Scientist: The target is the bacterial tRNA threonylcarbamoyladenosine biosynthesis protein TsaE.

Target sequence: MRLGEELGREALPGAVYALTGELGAGKTVIAKGIARGLMIPDEITSPTFTLLEIYRGRLPLYHFDLYRIARADEFDELGFEEYWYGDGVSIIEWADNAAGLLPNSAVRVLSEYAGPHARRITIEHPGD

Starting minibinder: GPDMVPYEDAGEGVTLYLVIERGVVIEVRALAADGTLLKSATRLADGILRNVIIDFDDSDEVIRKFREAARNELPAPRRQ

In silico complex, binder last:
Amino acid sequence: MRLGEELGREALPGAVYALTGELGAGKTVIAKGIARGLMIPDEITSPTFTLLEIYRGRLPLYHFDLYRIARADEFDELGFEEYWYGDGVSIIEWADNAAGLLPNSAVRVLSEYAGPHARRITIEHPGD
Amino acid sequence: GPDMVPYEDAGEGVTLYLVIERGVVIEVRALAADGTLLKSATRLADGILRNVIIDFDDSDEVIRKFREAARNELPAPRRQ
Repeated sequence: MRLGEELGREALPGAVYALTGELGAGKTVIAKGIARGLMIPDEITSPTFTLLEIYRGRLPLYHFDLYRIARADEFDELGFEEYWYGDGVSIIEWADNAAGLLPNSAVRVLSEYAGPHARRITIEHPGD
Repeated sequence: GPDMVPYEDAGEGVTLYLVIERGVVIEVRALAADGTLLKSATRLADGILRNVIIDFDDSDEVIRKFREAARNELPAPRRQ
């Protein structure tokens, strides 16, 4: 939760957080933290069926869940990736399903089980 | 081999270290008092800053100090 909150507090317009990893609250916990750091009052939920939910905080939050996307071109045809280059902050769950479409600026966050009270979180920030 | 030197007390029993090889900081580590590796940051060859965090519900201050040290002390491999 704390790590996600810092990511949300520091996020600038156009920030993209690509979340990957096993089920078990790691991705969702980070996503909820980011929303809190953006001062979003809503309890966010993964939009697995709808693909995208939009919230408003100090910046817009575009919350994607690509679980149901079988191929990247399927997602590309929907035109939703334009949000990634827009004025808000994007959280993309199951981002591997559109890996080739992600902006080069995306911050990649991998969450893995590391014990009953621990997760190993790998964050990769692009160089430029 | 690389040297590991104390850098900063982050609070809550966590100490930040710089890992230095041939005069260059190649890694920032956060260790618990018992030596457990809690966090690690490196700069990859393509300029990516990679943080590995074992999340034990650390405070905002520990996380912030770690990430700040990583940004400040790991040299970028290229400039534009």

Colleague: All the structures here are models of the two proteins together, and every binding outcome is a prediction from them, not a measurement.

Scientist: With the starting design as the reference, what does Ile48His in the binder's fifth strand do?

Colleague: It ranks worse. Ile48 rests against the target's Glu124, while the histidine variant cannot be placed reliably on the target. Isoleucine branches at its beta carbon, a shape that suits strands, so losing that branch may be the cost.

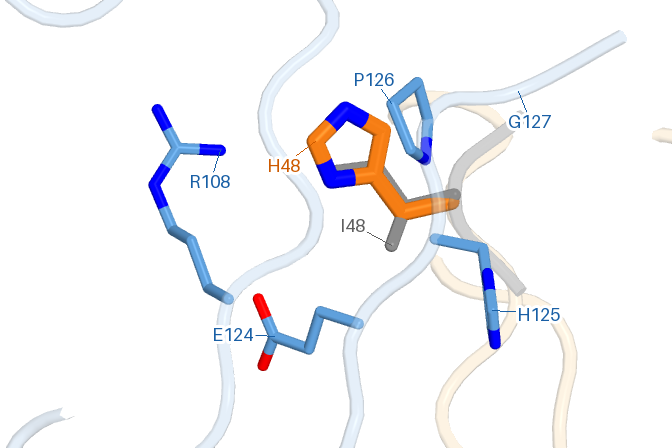
Ile48His near target Glu124 and His125, with the old side chain in gray, the new one in orange and target residues in blue. These views use one predicted model apiece and draw its polar contacts as dashes; the discussion ignores those that don't recur across predictions.

Scientist: And Ile54Ser, farther along that strand?

Colleague: This also ranks worse, so isoleucine stays. Ile54 lies against the target's Arg120, and with serine the binder's position becomes uncertain. A small polar group is probably a poor substitute for a hydrocarbon surface that can cover part of arginine's long side chain.

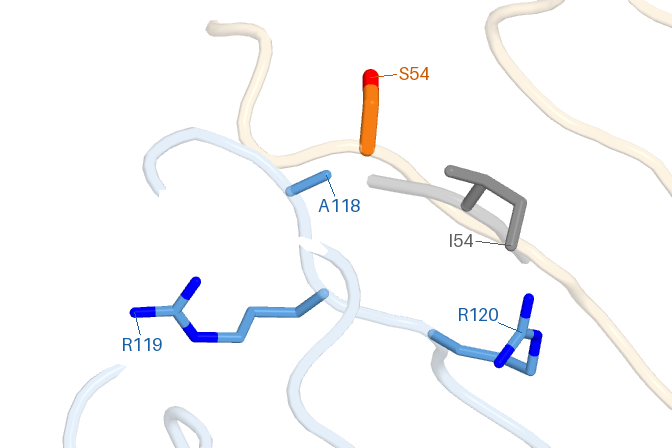
Ile54Ser beside target Ala118, Arg119 and Arg120.

Scientist: What about Asp60Gly, in the binder's first helix?

Colleague: It ranks far worse. Asp60 forms a salt bridge with the target's Arg9, though it also sits near the like charge of target Glu5. The glycine variant gives no dependable arrangement to inspect. Glycine removes the side chain and tends to destabilize helices, and either effect could matter.

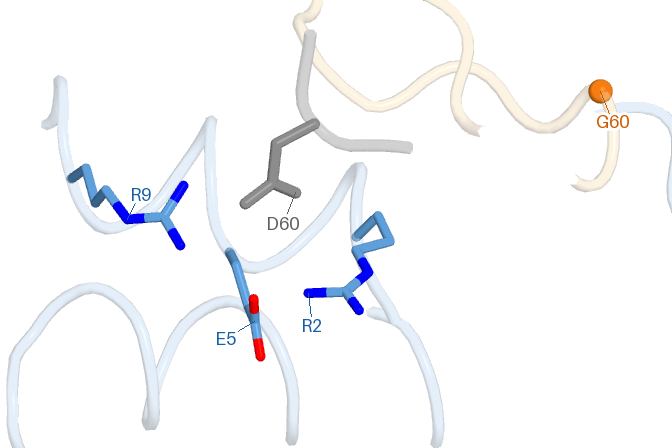
Asp60Gly laid onto the reference's pose, with target Arg2, Glu5 and Arg9.

Scientist: How does Ala76Arg fare, in the loop near the binder's C terminus?

Colleague: It ranks better and becomes the reference. Ala76 has no consistent partner, whereas arginine just reaches the target's Asp128. A long, positive side chain plausibly benefits from that acidic neighbor, although the contact is slim evidence for the cause.

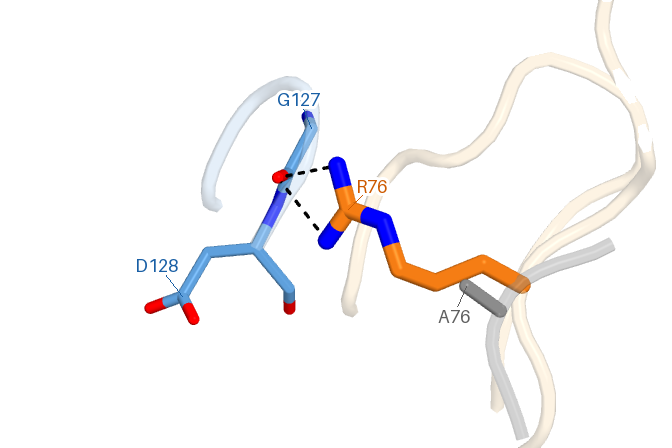
Ala76Arg near target Gly127 and Asp128.

Scientist: With Arg76 in place, what happens with Arg43Asn in the binder's fourth strand?

Colleague: The variant ranks far worse and is dropped. Arg43 makes no lasting contact with the target, yet with asparagine the complex is no longer predicted with confidence. The contacts don't explain this. An effect on the binder's fold or overall charge is possible.

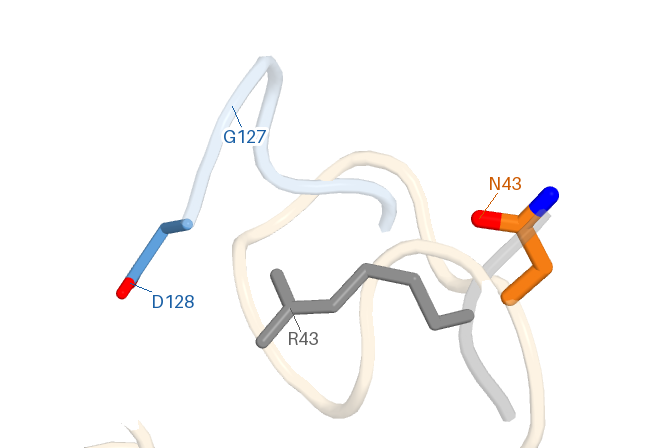
Arg43Asn superimposed on the reference's pose, with target Gly127 and Asp128.

Scientist: Back in the fifth strand, how about Ile48Ser?

Colleague: That ranks far worse. Isoleucine leans on the target's Glu124, and the serine variant has no trustworthy placement. Serine and histidine differ greatly in size, but both lack a beta branch, which suggests that shape matters at this position.

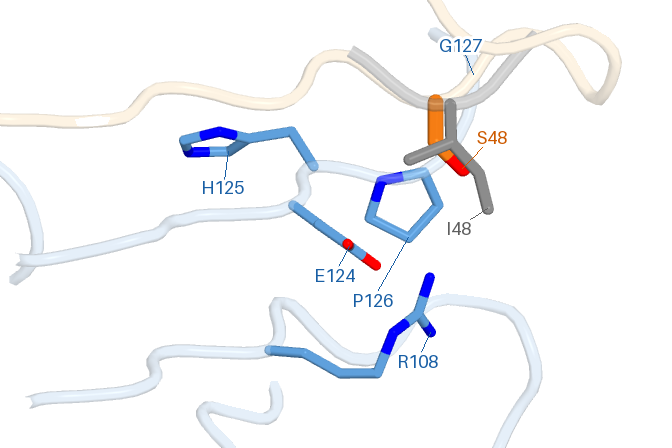
Ile48Ser with target Arg108, Glu124 and His125.

Scientist: What does Asp60Gln do in the helix?

Colleague: It ranks better and is carried forward. Aspartate's salt bridge to target Arg9 gives way to light contacts with target Arg2, Glu5 and Arg9, and the binder's Arg64 now meets target Glu6. Glutamine probably relieves repulsion from Glu5 while supporting the helix. Glycine also removes the charge, but offers neither helical support nor reach.

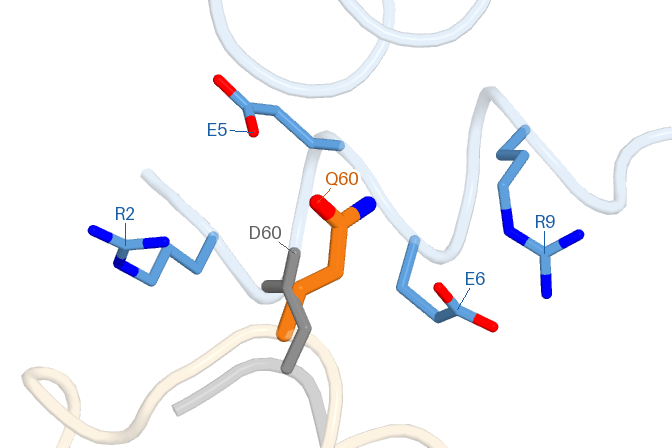
Asp60Gln among target Arg2, Glu5, Glu6 and Arg9.

Scientist: And Arg67Phe, two turns along the same helix?

Colleague: Phenylalanine ranks better, joining Gln60 and Arg76 in the reference. Arg67 makes a salt bridge with target Glu10 and a hydrogen bond to target His125. The ring instead nestles among the target's Leu3, Glu6, Leu7 and Ile123. Covering this largely hydrophobic patch between the target's helix and strand seems to be worth more than those polar links.

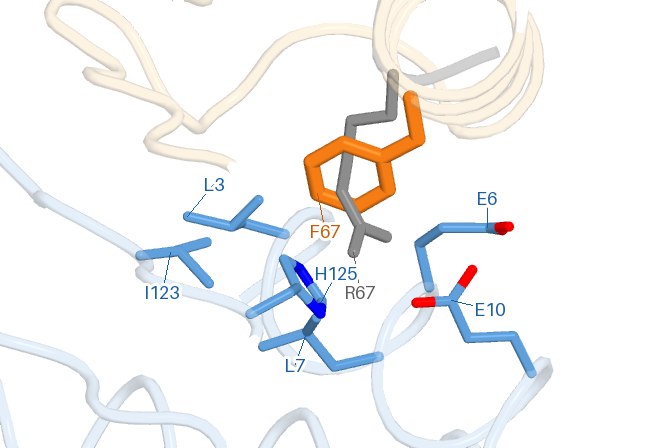
Arg67Phe with target Leu3, Glu6, Leu7, Glu10, Ile123 and His125.

Scientist: How does Ile53Gly in the fifth strand compare?

Colleague: It ranks far worse. Ile53 touches the target's Leu3 with its side chain and hydrogen-bonds to target Ile121, backbone to backbone. With glycine, no convincing complex emerges. The substitution likely removes hydrophobic packing and also loosens the strand that pairs with the target.

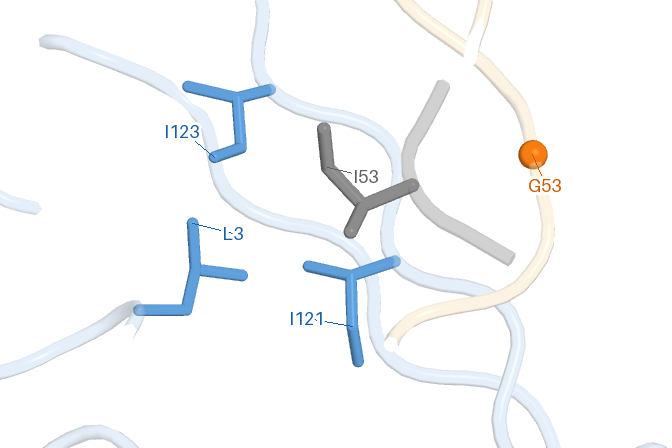
Ile53Gly overlaid on the reference's pose, with target Leu3, Ile121 and Ile123.

Scientist: What about Leu49Ser, in the same strand?

Colleague: This one ranks far worse too. The main-chain hydrogen bond to target His125 survives, but the binder's Gln60 loses contact with target Glu5, and its Arg76 loses a salt bridge to target Asp128. Leucine may help hold the binder in a shape that supports those other contacts.

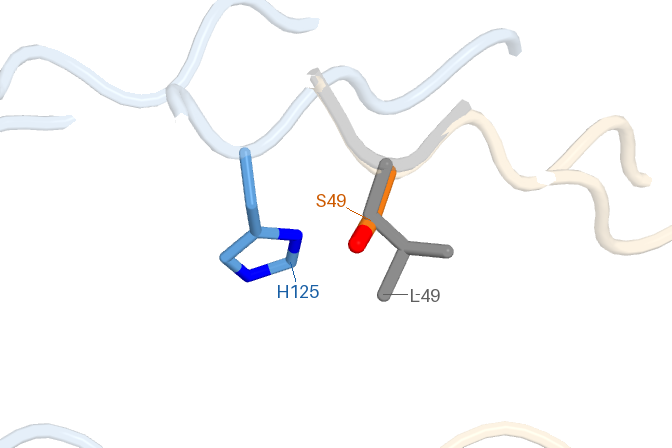
Leu49Ser beside target His125.

Scientist: And Phe67Asp in the helix?

Colleague: Aspartate ranks far worse, so Phe67 stays. The ring's contacts with target Leu3, Glu6, Leu7 and Ile123 vanish, with nothing steady in their place. The binder's Ile63 also parts from target Leu3 and Glu6, and its Gln60 from target Glu5. A short carboxylate probably leaves the hydrophobic patch uncovered while repelling the nearby glutamates.

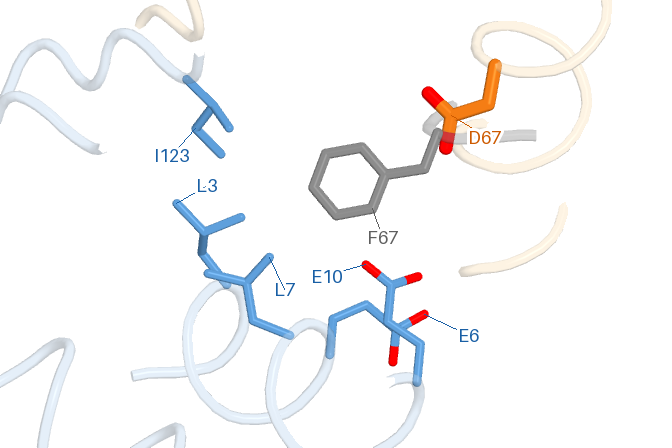
Phe67Asp with target Leu3, Glu6, Leu7, Glu10 and Ile123.

Scientist: What comes of Asp58Glu, in the loop leading into that helix?

Colleague: It ranks about the same, and the reference is unchanged. Asp58 only grazes the target's Arg2, while Glu58 makes a backbone hydrogen bond with it. The charge is conserved, and the added bond brings no clear predicted benefit.

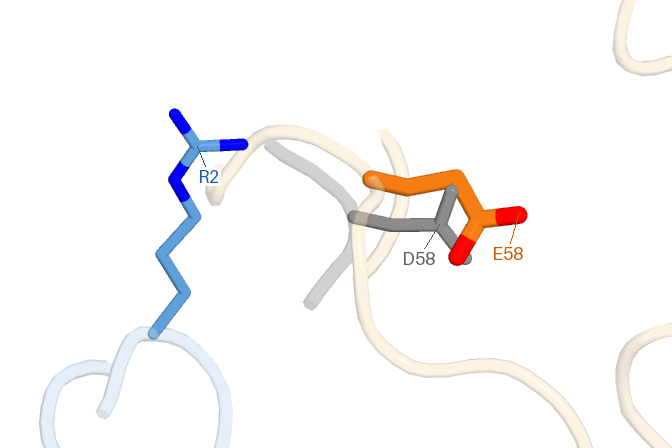
Asp58Glu next to target Arg2.

Scientist: What if Arg76Ala restores the starting residue in the C-terminal loop?

Colleague: The two rank about level, and Arg76 is retained. Alanine gives up the salt bridge to target Asp128 and finds no other partner. Arginine helps in the starting design but appears dispensable here, perhaps because Gln60 and Phe67 now support the interface.

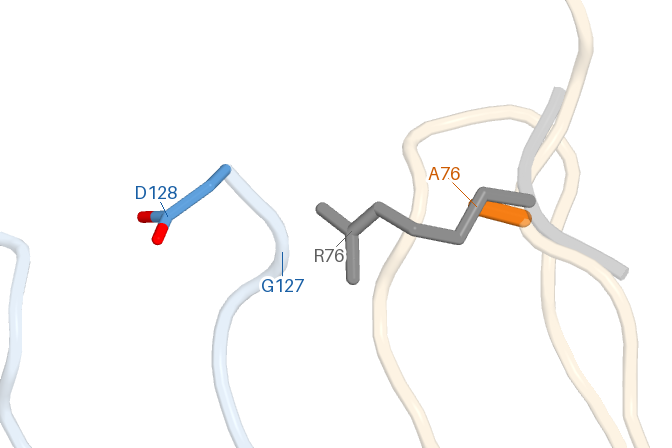
Arg76Ala near target Gly127 and Asp128.

Scientist: How does Ile48Thr do in the fifth strand?

Colleague: It ranks better and becomes the reference. Threonine lies against target Glu124 as isoleucine does, and the binder's Asp58 gains a backbone hydrogen bond to target Arg2. Threonine keeps the beta branch that histidine and serine lack, and adds a hydroxyl that may suit the polar surroundings. Given serine's result, the hydroxyl alone is unlikely to be enough.

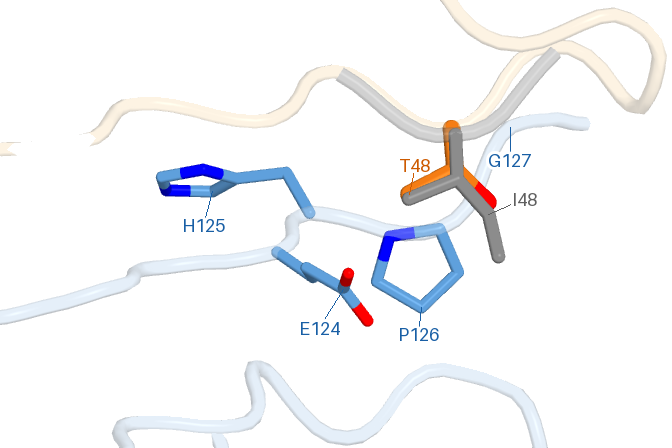
Ile48Thr alongside target Glu124, His125, Pro126 and Gly127.

Scientist: With Thr48 included, what about Ile53Phe in that strand?

Colleague: The ranking hardly moves, so Ile53 remains. Phenylalanine preserves the contact with target Leu3 and the backbone bond to target Ile121, while its side chain meets target Ile123 instead of Ile121. Set beside glycine, this suggests the position needs hydrophobic bulk but tolerates different shapes.

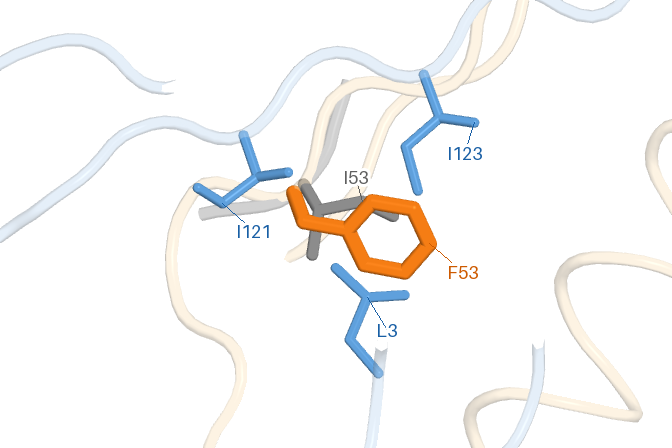
Ile53Phe among target Leu3, Ile121 and Ile123.

Scientist: And Asp57Leu, in the loop between strand and helix?

Colleague: It ranks on a par with the reference and is not kept. Asp57's backbone hydrogen bond to target Arg2 disappears, and leucine makes no regular contact of its own. Meanwhile the binder's Gln60 settles against target Glu6. These changes may offset each other, or both may be minor.

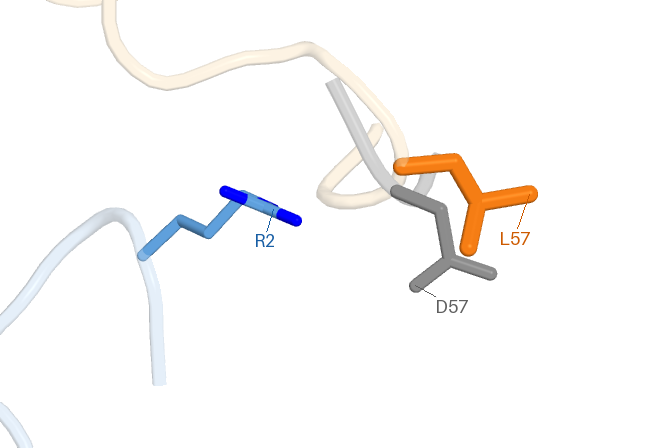
Asp57Leu near target Arg2.

Scientist: What does Asp55Gln do in the same loop?

Colleague: It ranks much the same, leaving Asp55 in place. Neither residue engages the target consistently in this background. Unlike the same substitution at binder position 60, removing this charge has no evident predicted advantage.

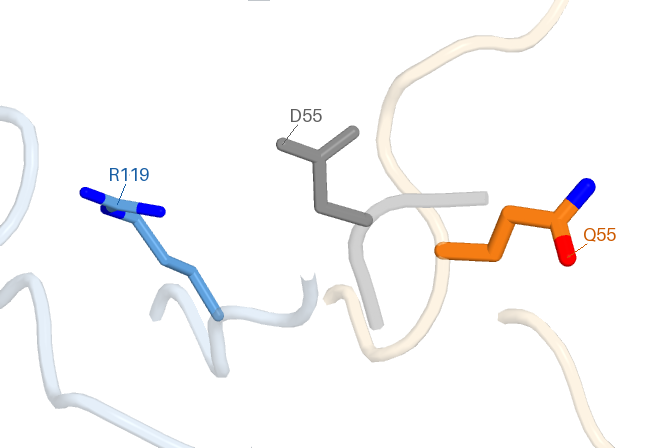
Asp55Gln near target Arg119.

Scientist: How about Val52Thr in the fifth strand?

Colleague: There is no real change in rank, and valine stays. Both side chains sit against target Arg120, which the binder's Ile54 also contacts in the variant. Threonine has nearly the same branched shape as valine, which probably makes it an even exchange.

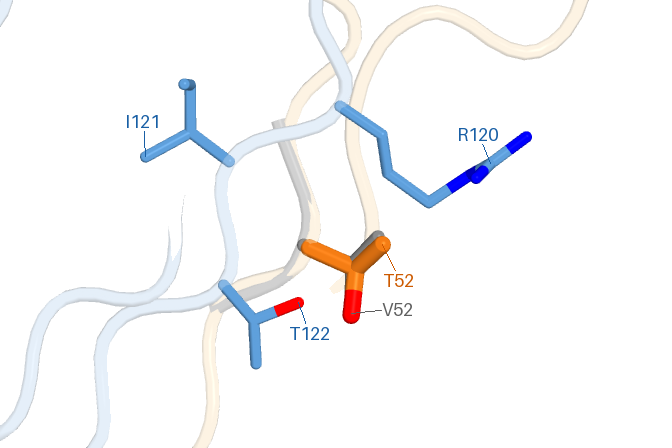
Val52Thr beside target Arg120, Ile121 and Thr122.

Scientist: And Asn51Gln, next door?

Colleague: It ranks about equally and is not adopted. Both residues pair with target Ile123 through the backbone, which may be why side-chain length matters little. The binder's Leu49, Ile54 and Phe67 pick up contacts with target His125, Arg120 and Glu10 respectively, while its Asp57 loses the bond to target Arg2. Extra contacts need not mean a better rank.

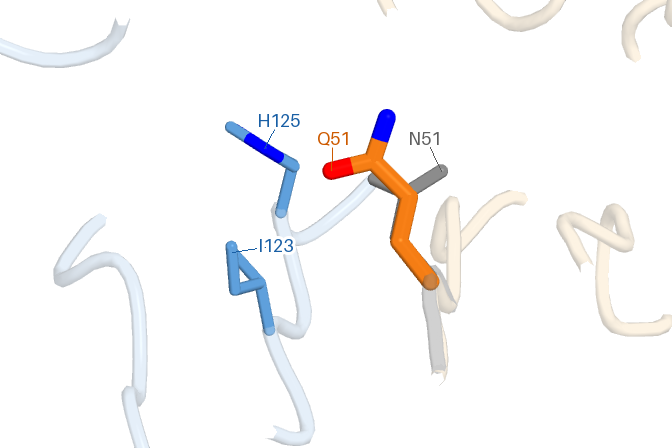
Asn51Gln with target Ile123 and His125.

Scientist: Which design is best overall?

Colleague: The one carrying Ile48Thr + Asp60Gln + Arg67Phe + Ala76Arg. It ranks far better than the start, and its interface is predicted with confidence.

Final sequence: GPDMVPYEDAGEGVTLYLVIERGVVIEVRALAADGTLLKSATRLADGTLRNVIIDFDDSQEVIRKFFEAARNELPRPRRQ

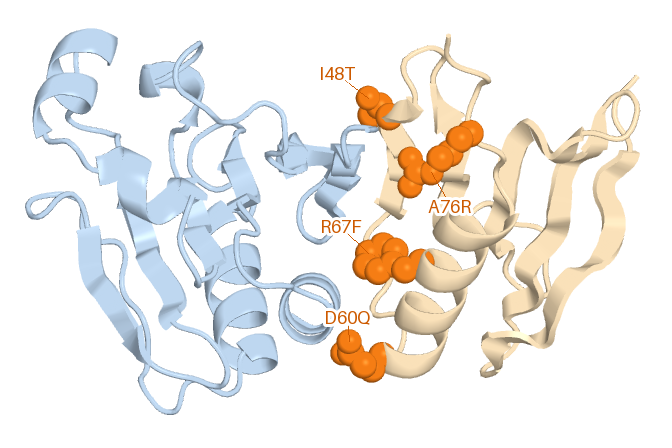
The whole final complex, with the target in pale blue, the binder in pale orange and the side chains that differ from the start as orange spheres.

Scientist: So what does this target want from a binder?

Colleague: The predictions favor a binder strand that pairs with the target's own, through backbone bonds from Leu49, Asn51 and Ile53 to target His125, Ile123 and Ile121. Along that binder strand, they favor a beta-branched residue at 48, with threonine the best tried, leucine over serine at 49, a substantial hydrophobic residue at 53 and isoleucine over serine at 54. The binder's Arg50 forms a salt bridge with target Glu124, though no variant tests it.

On the binder's helix, they favor phenylalanine at 67 to cover target Leu3, Leu7 and Ile123, and neutral glutamine at 60, which in the final model hydrogen-bonds to target Glu6 and the backbone of target Arg2. The binder's Ile63 and Arg64 also rest on the target's helix, and its Arg71 pairs with target Glu10, all three untested. Binder loop positions 55, 57 and 58 tolerate the substitutions tried, and the value of Arg76 depends on the background.

The predictions argue against glycine at binder positions 53 and 60, serine at 48, 49 and 54, histidine at 48, and aspartate at 60 or 67, facing the target's glutamates. They also favor keeping the binder's Arg43 over asparagine, so a residue with no steady target contact is not necessarily free to change.